# Refining a nanobody against a PAAR domain-containing protein

A tryptophan, with its broad, flat indole ring, is the landmark of the site studied here. It lies among aromatic and aliphatic residues in the loops of a PAAR domain-containing protein from Pseudomonadota, and the binder is a 122-residue nanobody. All structures and binding changes below come from computation, and none has been confirmed by measurement.

Target sequence, possibly one domain of the protein: MSYGIAVVGLDAAGGSQLGGGQGWFSVDGQPAVLIGDAVAGHGLPPHSPSPSMVQGSSWLTLDGEPVCRAGHAASCGHGSSGRPWFTLPD

Starting nanobody: QVQLVESGGGSVQAGGSLRLSCAASGSISYTGIMGWYRQAPGKQRELVAAIQDTGPSLYADFVKGRFTISRDNAKNTVYLQMNSLKPEDTAVYYCKASSDYGYGYGRAENYWGQGTQVTVSS

Predicted starting complex, target first:
Amino acid sequence: MSYGIAVVGLDAAGGSQLGGGQGWFSVDGQPAVLIGDAVAGHGLPPHSPSPSMVQGSSWLTLDGEPVCRAGHAASCGHGSSGRPWFTLPD
Amino acid sequence: QVQLVESGGGSVQAGGSLRLSCAASGSISYTGIMGWYRQAPGKQRELVAAIQDTGPSLYADFVKGRFTISRDNAKNTVYLQMNSLKPEDTAVYYCKASSDYGYGYGRAENYWGQGTQVTVSS
């Protein structure tokens, strides 16, 4: 199982990671995804209209908000993908 | 029982260099992520750099190639080489570490150092 840091546009939790919680810290040219960030709607409720990330790393925070990584869940139950070259702890 | 002790802070003029060190003691496994945060007066603590046990490191965008994070696993020590320092780099720099054992498990343990002051005068 990969535990790579999740980024906007390149990663998904059923729907694309949309970000929006911060724009000043980038990985692979895309903002890192934070807990609470929106995931694109993808199917029937609860996968739409607007799932959000509900898990994040306790180690890596940006302005106190946990950064998400592969395997962290969205509110719809999907786990996120992530960048396999940089792993984060829970 | 785990302690992180930063050193290497101080005062320099703009354009100068400093090398910060963070030594981990106690029972911490050096197989986890380590990194540096900084906090300037009146600002929130912000990530500077992060390093894995093996593999590439991450840097905040403001670093712009001026800082390099490295680690010496035999000494349980992480370093931050800071070059081309600017007055806006003035802050308290904190070392942070995590155990590697939190993956898929309920909680990872996180540790902070006490901080070391870096002051860059123009």
């Amino acid at each position: 199982m990969s535990y790579g840091i999740a980024v906007v546009g390149l990663d998904a939790a059923g729907g694309s990671q949309l970000g929006g919680g911060q724009g000043w810290f980038s990985v692979d040219g895309q903002p890192a995804v934070l807990i609470g960030d929106a995931v694109a709607g993808h199917g029937l409720p609860p996968h739409s209209p607007s799932p959000s990330m509900v898990q994040g790393s306790s180690w890596l925070t940006l302005d106190g908000e946990p950064v998400c990584r592969a395997g962290h869940a969205a509110s719809c139950g999907h786990g996120s993908s992530g960048r396999p070259w940089f792993t984060l702890p829970d | 029982q785990v302690q992180l002790v930063e050193s290497g802070g101080g005062s320099v003029q703009a354009g100068g260099s400093l090398r910060l060190s963070c030594a981990a003691s106690g029972s911490i496994s050096y197989t986890g992520i380590m990194g540096w945060y900084r906090q300037a007066p009146g600002k929130q603590r912000e990530l500077v750099a992060a390093i894995q046990d093996t593999g590439p490191s991450l840097y905040a965008d403001f670093v712009k190639g001026r800082f390099t994070i490295s680690r010496d696993n035999a000494k349980n020590t992480v370093y931050l080489q800071m070059n081309s320092l600017k007055p806006e780099d003035t802050a308290v720099y904190y070392c942070k570490a995590s155990s590697d054992y939190g993956y898929g498990y309920g909680r990872a343990e996180n540790y902070w150092g006490q901080g070391t002051q870096v002051t860059v005068s123009s």

Numbering runs sequentially along each chain, without an antibody scheme. That tryptophan is target W59, initially surrounded by binder I33, Y37, A50, K96, S98 and N110. The binder's CDR2 loop meets target W85 and F86, while its framework lies against target W24 and F25. Each round makes replacements in the working design, the best binder so far, and is compared with it.

## Round 1: Q52T, P56N, S57A

Status of Q52T, P56N and S57A: predicted affinity improves over the starting design. In CDR2, T52 stays against target F86 but gives up glutamine's hydrogen bonds to the W85 and T87 backbone. N56 keeps proline's contact with target W85 and adds a bond to its backbone, while position 57 still only grazes F86. Binder G104 loses its bond to target D90. The new asparagine bond may offset these losses, though its share is unknown. All three replacements carry forward.

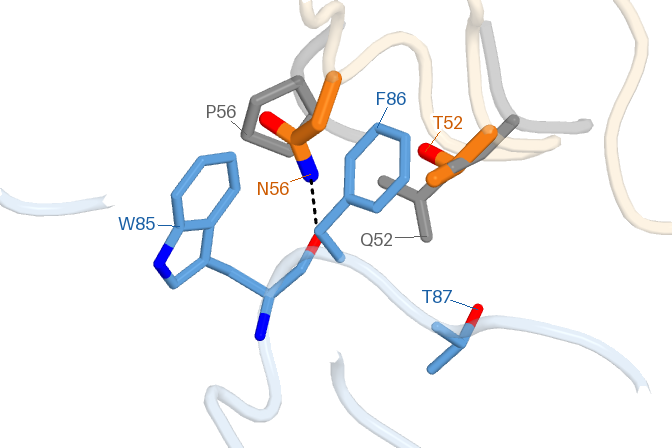
Q52T and P56N beside target W85, F86 and T87, with old side chains gray, new ones orange and target residues blue. These views use one predicted model apiece and draw its polar contacts as dashes; the text goes by what most predictions agree on, which may be fewer bonds.

## Round 2: L58I, S98A

If L58I and S98A enter the working design, the target is predicted to find it a looser partner. Like leucine, I58 nestles against target F25, V27, W85 and F86. In CDR3, A98 keeps serine's contact with target P89 and adds W59, and the framework gains contacts with target W24, F25 and S26. These gains do not explain the decline, and the pair is set aside.

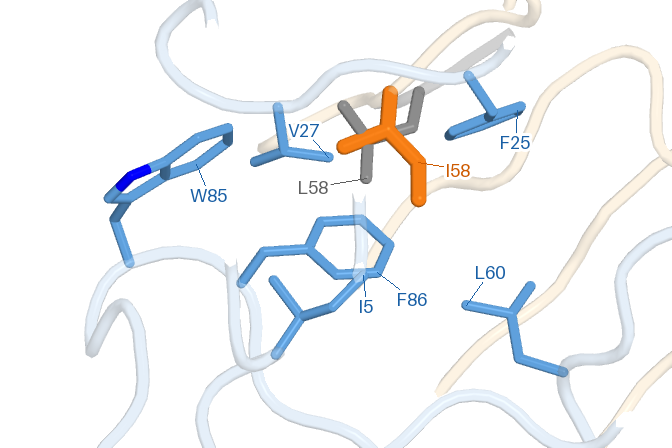
L58I among target F25, V27, W85 and F86.

## Round 3: N56R, Y59D, S98Y

Modeling suggests that, upon N56R, Y59D and S98Y, the binder loses much of its affinity. No reliable complex emerges, so the new contacts are unknown. Arginine may be too long to reproduce N56's bond to target W85, and tyrosine may crowd target P89. Binder Y59 has only marginal contact with target F25 to lose. The working design stands.

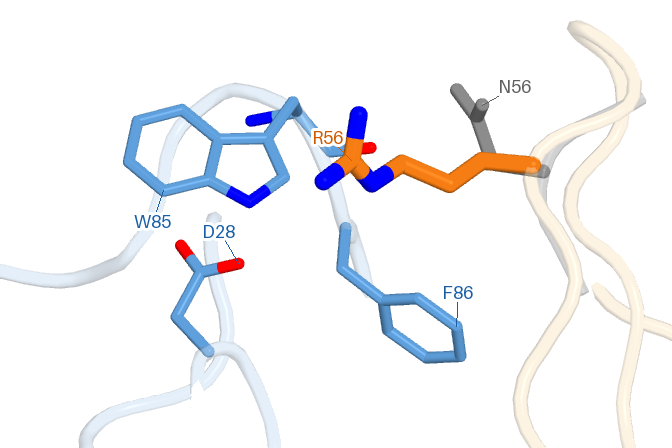
N56R near target D28, W85 and F86.

## Round 4: A57S, L58F, Y105W

Swapped into the working design, A57S, L58F and Y105W sharply impair predicted binding, leaving the binder's placement uncertain. Binder A57 and Y105 have little or no target contact, whereas L58 sits among target F25, V27, W85 and F86. A rigid phenyl ring might overfill that space. None is kept.

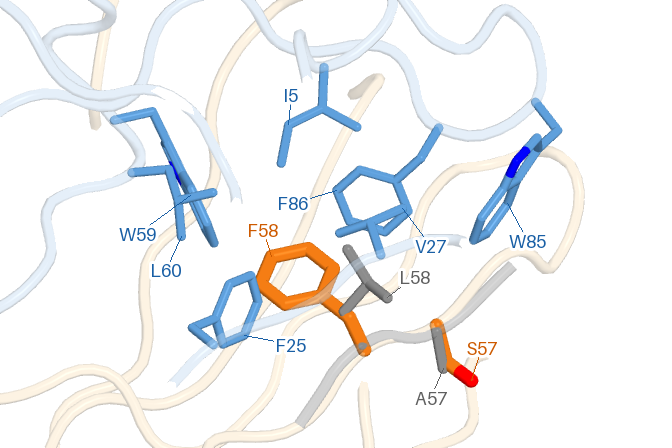
L58F and A57S, overlaid on the earlier pose, near target F25, V27, W85 and F86.

## Round 5: I33F, A50M, A108W

With I33F, A50M and A108W, the modeled association seems to deteriorate severely, and the set is dropped. Binder I33 in CDR1 and A50 in CDR2 both rest against target W59, and A108 in CDR3 skims P89. Enlarging all three may crowd this patch, but there is no dependable structure to check.

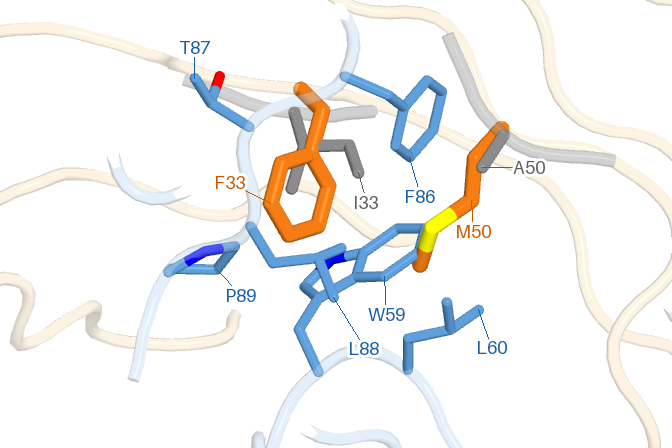
I33F and A50M, overlaid on the earlier pose, near target W59, F86 and P89.

## Round 6: L58I, S98A, N110T

Trying L58I, S98A and N110T raises binding, per the model. I58 keeps leucine's neighbors, and A98 again adds target W59. T110 gives up asparagine's hydrogen bond to target S58 but stays against W59. Binder E46 and A60 gain contact with target W24, and A60 with F25. Binder Y37, A50 and K96 lose some interactions around target S58 and W59.

Only N110T separates this variant from round 2, so it makes the difference in this background. Perhaps threonine's methyl group suits the indole better than an amide does. All three carry forward.

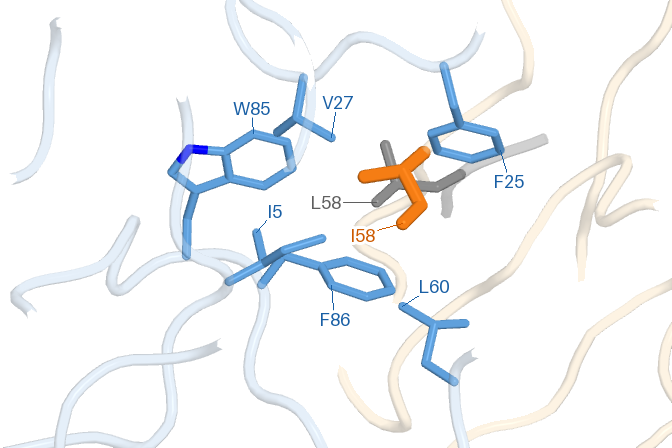
L58I with target F25, V27, W85 and F86 around it.

## Round 7: I33P, T54D, D100Y

Status of I33P, T54D and D100Y: predicted affinity stays about level with the working design. P33 holds target W59 and P89 but loses isoleucine's reach to F86. Y100 settles against target P89, which aspartate only brushes, and position 54 makes no lasting contact either way. Loss and gain may cancel, and the working design is unchanged.

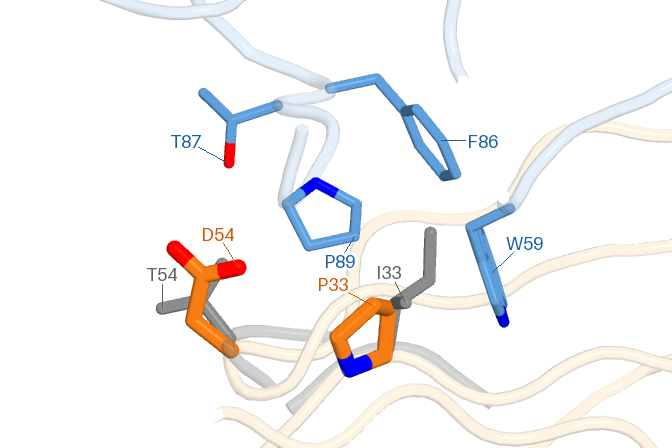
I33P and T54D near target W59, F86 and P89.

## Round 8: I51L, A57V, Y101N

If I51L, A57V and Y101N are introduced, the target is expected to find the binder a far looser partner, with no well-defined arrangement. Binder I51 and A57 only skirt target F86, and Y101 has no stable contact, so lost contacts explain little. The replacements may disturb the binder's loop shapes, and they are discarded.

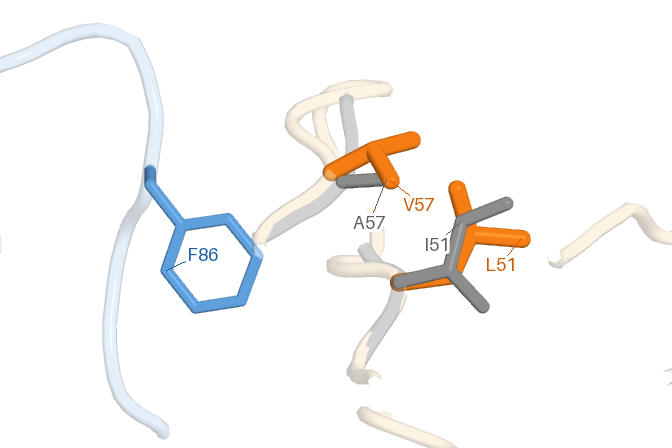
A57V and I51L, overlaid on the earlier pose, beside target F86.

## Round 9: I33L, G35W, Y101I

Modeling suggests that, upon I33L, G35W and Y101I, affinity falls steeply and the complex becomes uncertain. Binder G35 lies just within reach of target W59, so a large ring there could collide with it. Leucine also reshapes the side chain that spans target W59, F86 and P89. The working design stays.

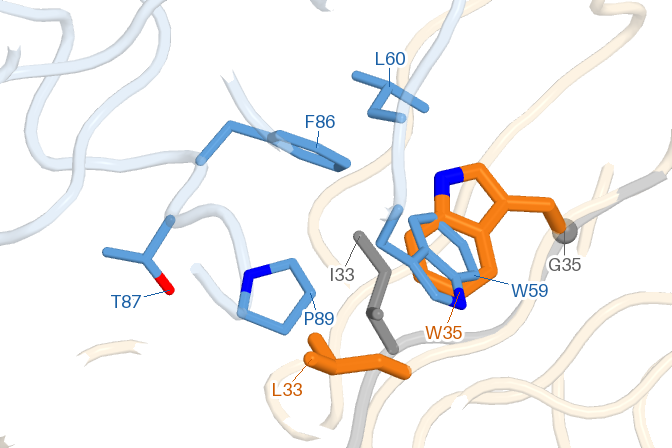
I33L and G35W, overlaid on the earlier pose, near target W59, F86 and P89.

## Round 10: K96I, A97I, Y103D

Placed in CDR3, K96I, A97I and Y103D greatly weaken predicted binding, and no trustworthy placement remains. Binder K96 lies along target W59 and hydrogen-bonds to its backbone, which an isoleucine side chain cannot do. A97 bonds to W59 through its own backbone, and Y103 leans on target Y3. Any of these could be disrupted, and the set is dropped.

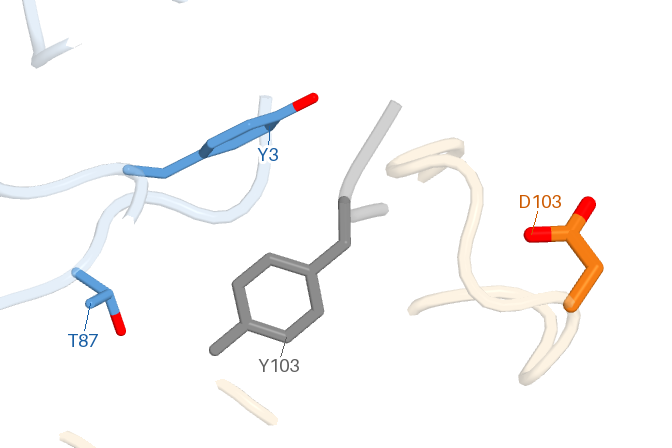
Y103D, overlaid on the earlier pose, near target Y3 and T87.

## Round 11: A57R, Y59W, Y101S

With A57R, Y59W and Y101S, the computed association seems to worsen drastically, without a settled structure. Binder A57 sits at the fringe of target W85 and F86, and binder Y59 at that of F25 and S26. Such light contacts give no clear explanation, though added bulk on both sides of binder I58 might unseat it. Nothing carries forward.

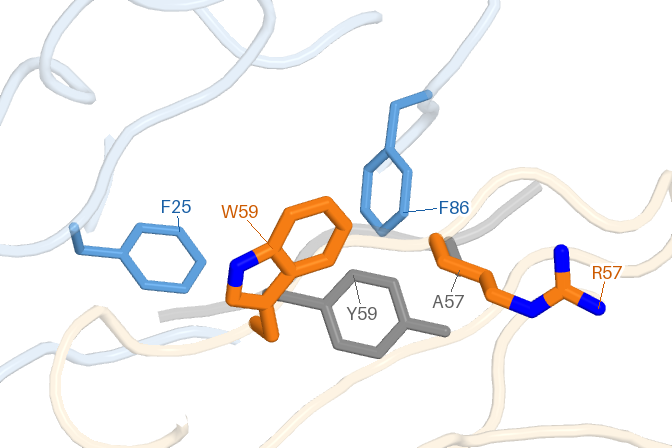
Y59W and A57R near target F25 and F86.

## Round 12: G35F, I58D, Y59H

Trying G35F, I58D and Y59H lowers binding steeply, per the model, which cannot place the binder reliably. Aspartate would bring a charge into I58's oily surroundings of target F25, V27, W85 and F86, where shedding water is costly. Phenylalanine at binder position 35 could also crowd target W59. The set is rejected.

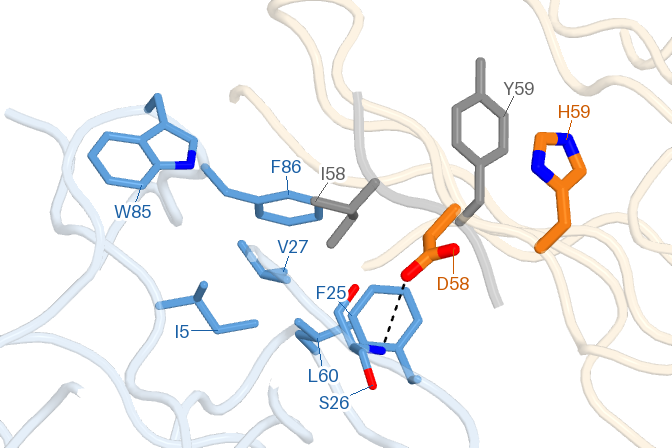
I58D and Y59H near target F25, S26, V27 and F86.

## Round 13: D100M, Y101E, Y103I

Status of D100M, Y101E and Y103I: predicted affinity falls far below that of the working design. None of the new CDR3 side chains holds on to the target, so binder Y103's contact with target Y3 and D100's light touch on P89 disappear. Losing the tyrosine ring may matter, as may a change in loop shape. The working design stands.

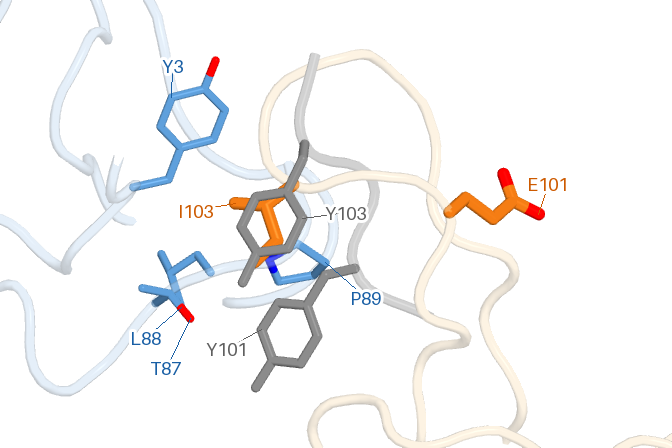
Y103I and Y101E near target Y3, L88 and P89.

## Round 14: N56Y, Y59L, R107I

If N56Y, Y59L and R107I are built in, the target is predicted to find the binder a much looser partner, of uncertain orientation. As with arginine earlier, a large residue at binder position 56 probably cannot mimic asparagine's bond to target W85. Binder Y59 and R107 make only glancing contacts. None is kept.

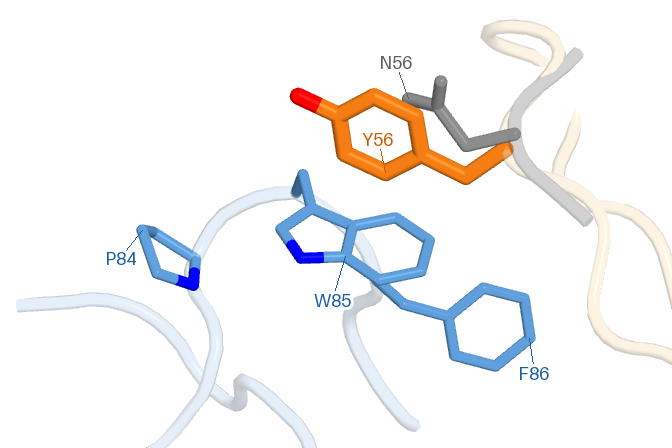
N56Y, overlaid on the earlier pose, beside target P84, W85 and F86.

## Round 15: G32D, I33P

Modeling suggests that, upon G32D and I33P, the binder loses a great deal of affinity. D32 comes faintly into contact with target T87 and P89, and P33 again falls short of F86. Binder A50 gains target W59 and F86, while F62 loses W24. Since round 7 tolerates P33, its neighbors may matter: exchanging flexible glycine beside a rigid proline could strain CDR1. Both are dropped.

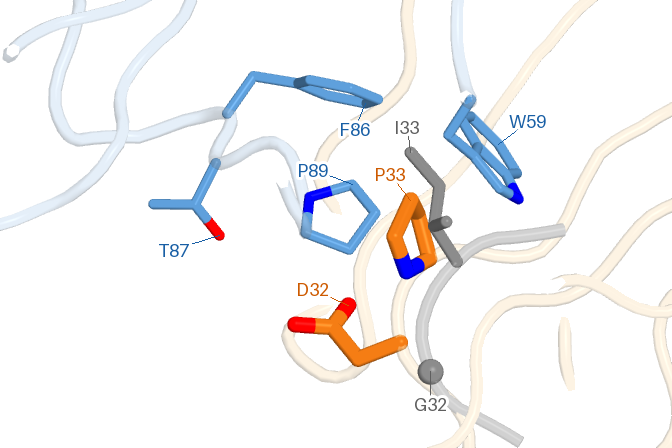
I33P and G32D near target W59, F86, T87 and P89.

## Round 16: I33P, T110N

Swapped into the working design, I33P and T110N heavily impair predicted binding. N110 recovers hydrogen bonds to target S58, binder Y37 regains its bond to target W59, and A50 meets W59 and F86. However, P33 misses target F86, and binder E46 and F62 leave target W24. The added bonds apparently fail to compensate, and the pair is set aside.

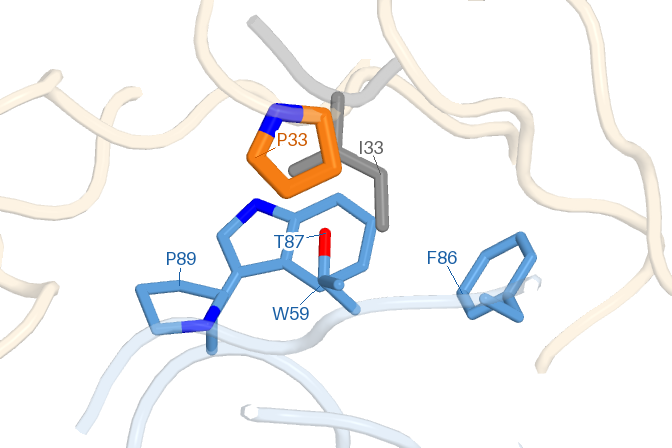
I33P beside target W59, F86 and P89.

## Round 17: G35E, Y103K, A108R

With G35E, Y103K and A108R, the modeled association seems to deteriorate sharply, leaving no credible structure. Charges replace binder G35 near target W59, Y103 against target Y3, and A108 against target P89. These largely nonpolar surfaces may offer them poor compensation for lost water. The working design stays.

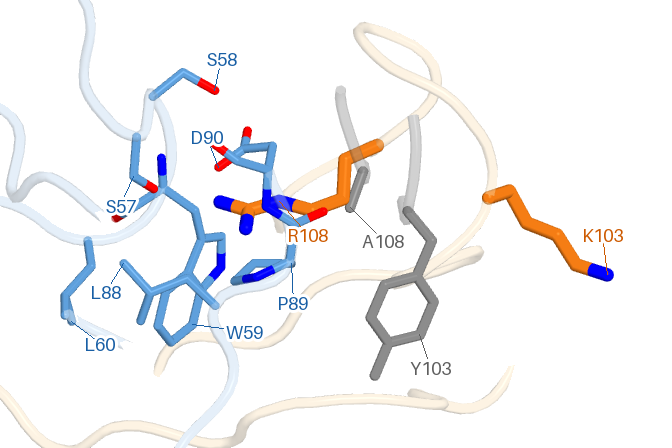
A108R and Y103K, overlaid on the earlier pose, near target W59, P89 and D90.

## Round 18: D100Y, A108M

Trying D100Y and A108M increases binding, per the model. Y100 only grazes target P89, as aspartate does. M108 extends alanine's contact with P89 to target W59 and D90, plausibly because a flexible, nonpolar chain can mold itself to that surface. The contacts point to methionine, though its effect is not isolated. Both carry forward.

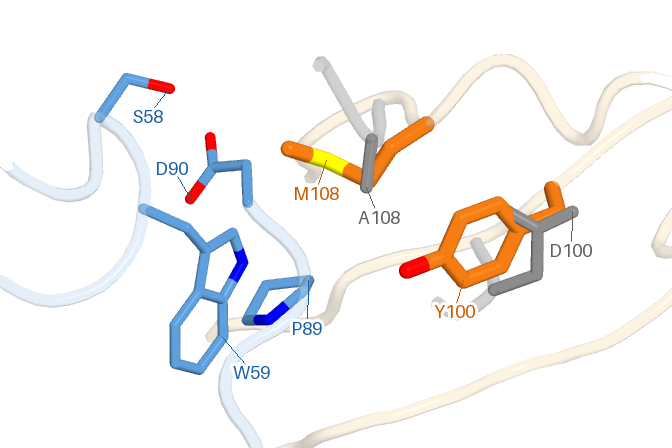
A108M and D100Y near target S58, W59, P89 and D90.

## Round 19: I33P, M108A, T110N

Status of I33P, M108A and T110N: predicted affinity is greatly diminished versus the working design. P33 loses target F86, A108 retreats to P89 alone, and N110 touches W59 without bonding to S58. Binder A50 gains target W59, but E46 loses W24. Thinner nonpolar coverage is a likely cause, and the set is dropped.

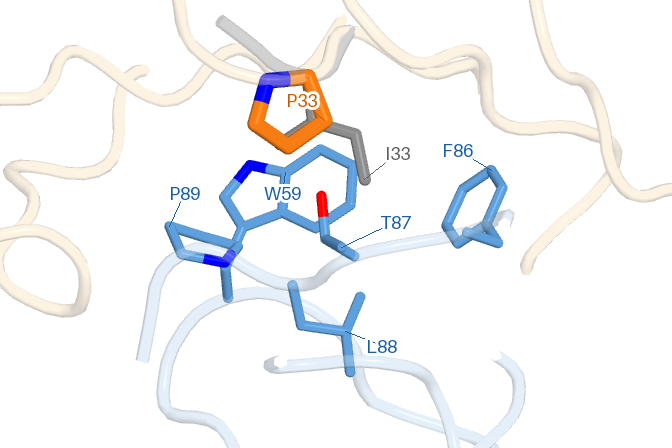
I33P among target W59, F86, L88 and P89.

## What this target wants

The best design comes from round 18 and carries Q52T, P56N, S57A, L58I, S98A, D100Y, A108M and N110T. It is predicted to bind far better than the starting nanobody, with a confidently modeled interface.

Final nanobody: QVQLVESGGGSVQAGGSLRLSCAASGSISYTGIMGWYRQAPGKQRELVAAITDTGNAIYADFVKGRFTISRDNAKNTVYLQMNSLKPEDTAVYYCKAASYYGYGYGRMETYWGQGTQVTVSS

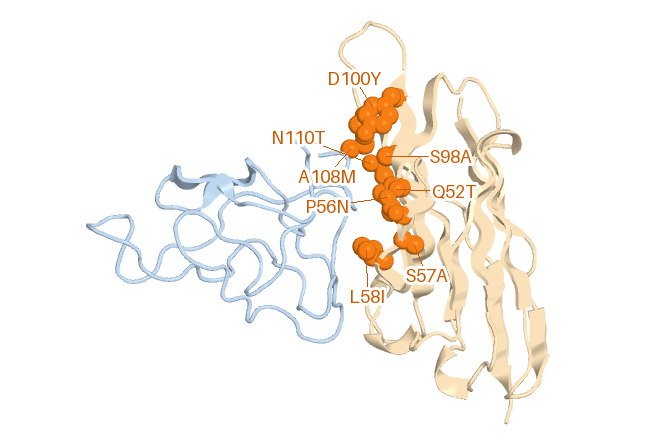
The whole final complex, with the target pale blue, the binder pale orange and side chains that differ from the start as orange spheres.

The predictions favor close, largely nonpolar coverage of target W59 and P89. Binder I33 bridges them to F86, small A98 and flexible M108 touch both, and T110 rests on W59. Binder K96 and A97 add hydrogen bonds to W59. Threonine at position 110 has the most direct support, while most other preferences are inferred from grouped replacements.

In CDR2, they favor a branched aliphatic residue at position 58 against target F25, V27, W85 and F86, compact T52 on F86, and N56 bonding to the W85 backbone. The framework completes the interface: binder E46, L47, A60, D61 and F62 cover target W24 and F25, while D61 and Y37 hydrogen-bond to target S26 and T61, respectively.

The predictions disfavor sets that replace binder G35, enlarge positions 56 or 57 substantially, put a ring or charge at 58, or remove the lysine at 96 or tyrosines at 59, 101 and 103. Proline at 33 is at best neutral. Here, a snug nonpolar fit appears to count for more than extra hydrogen bonds.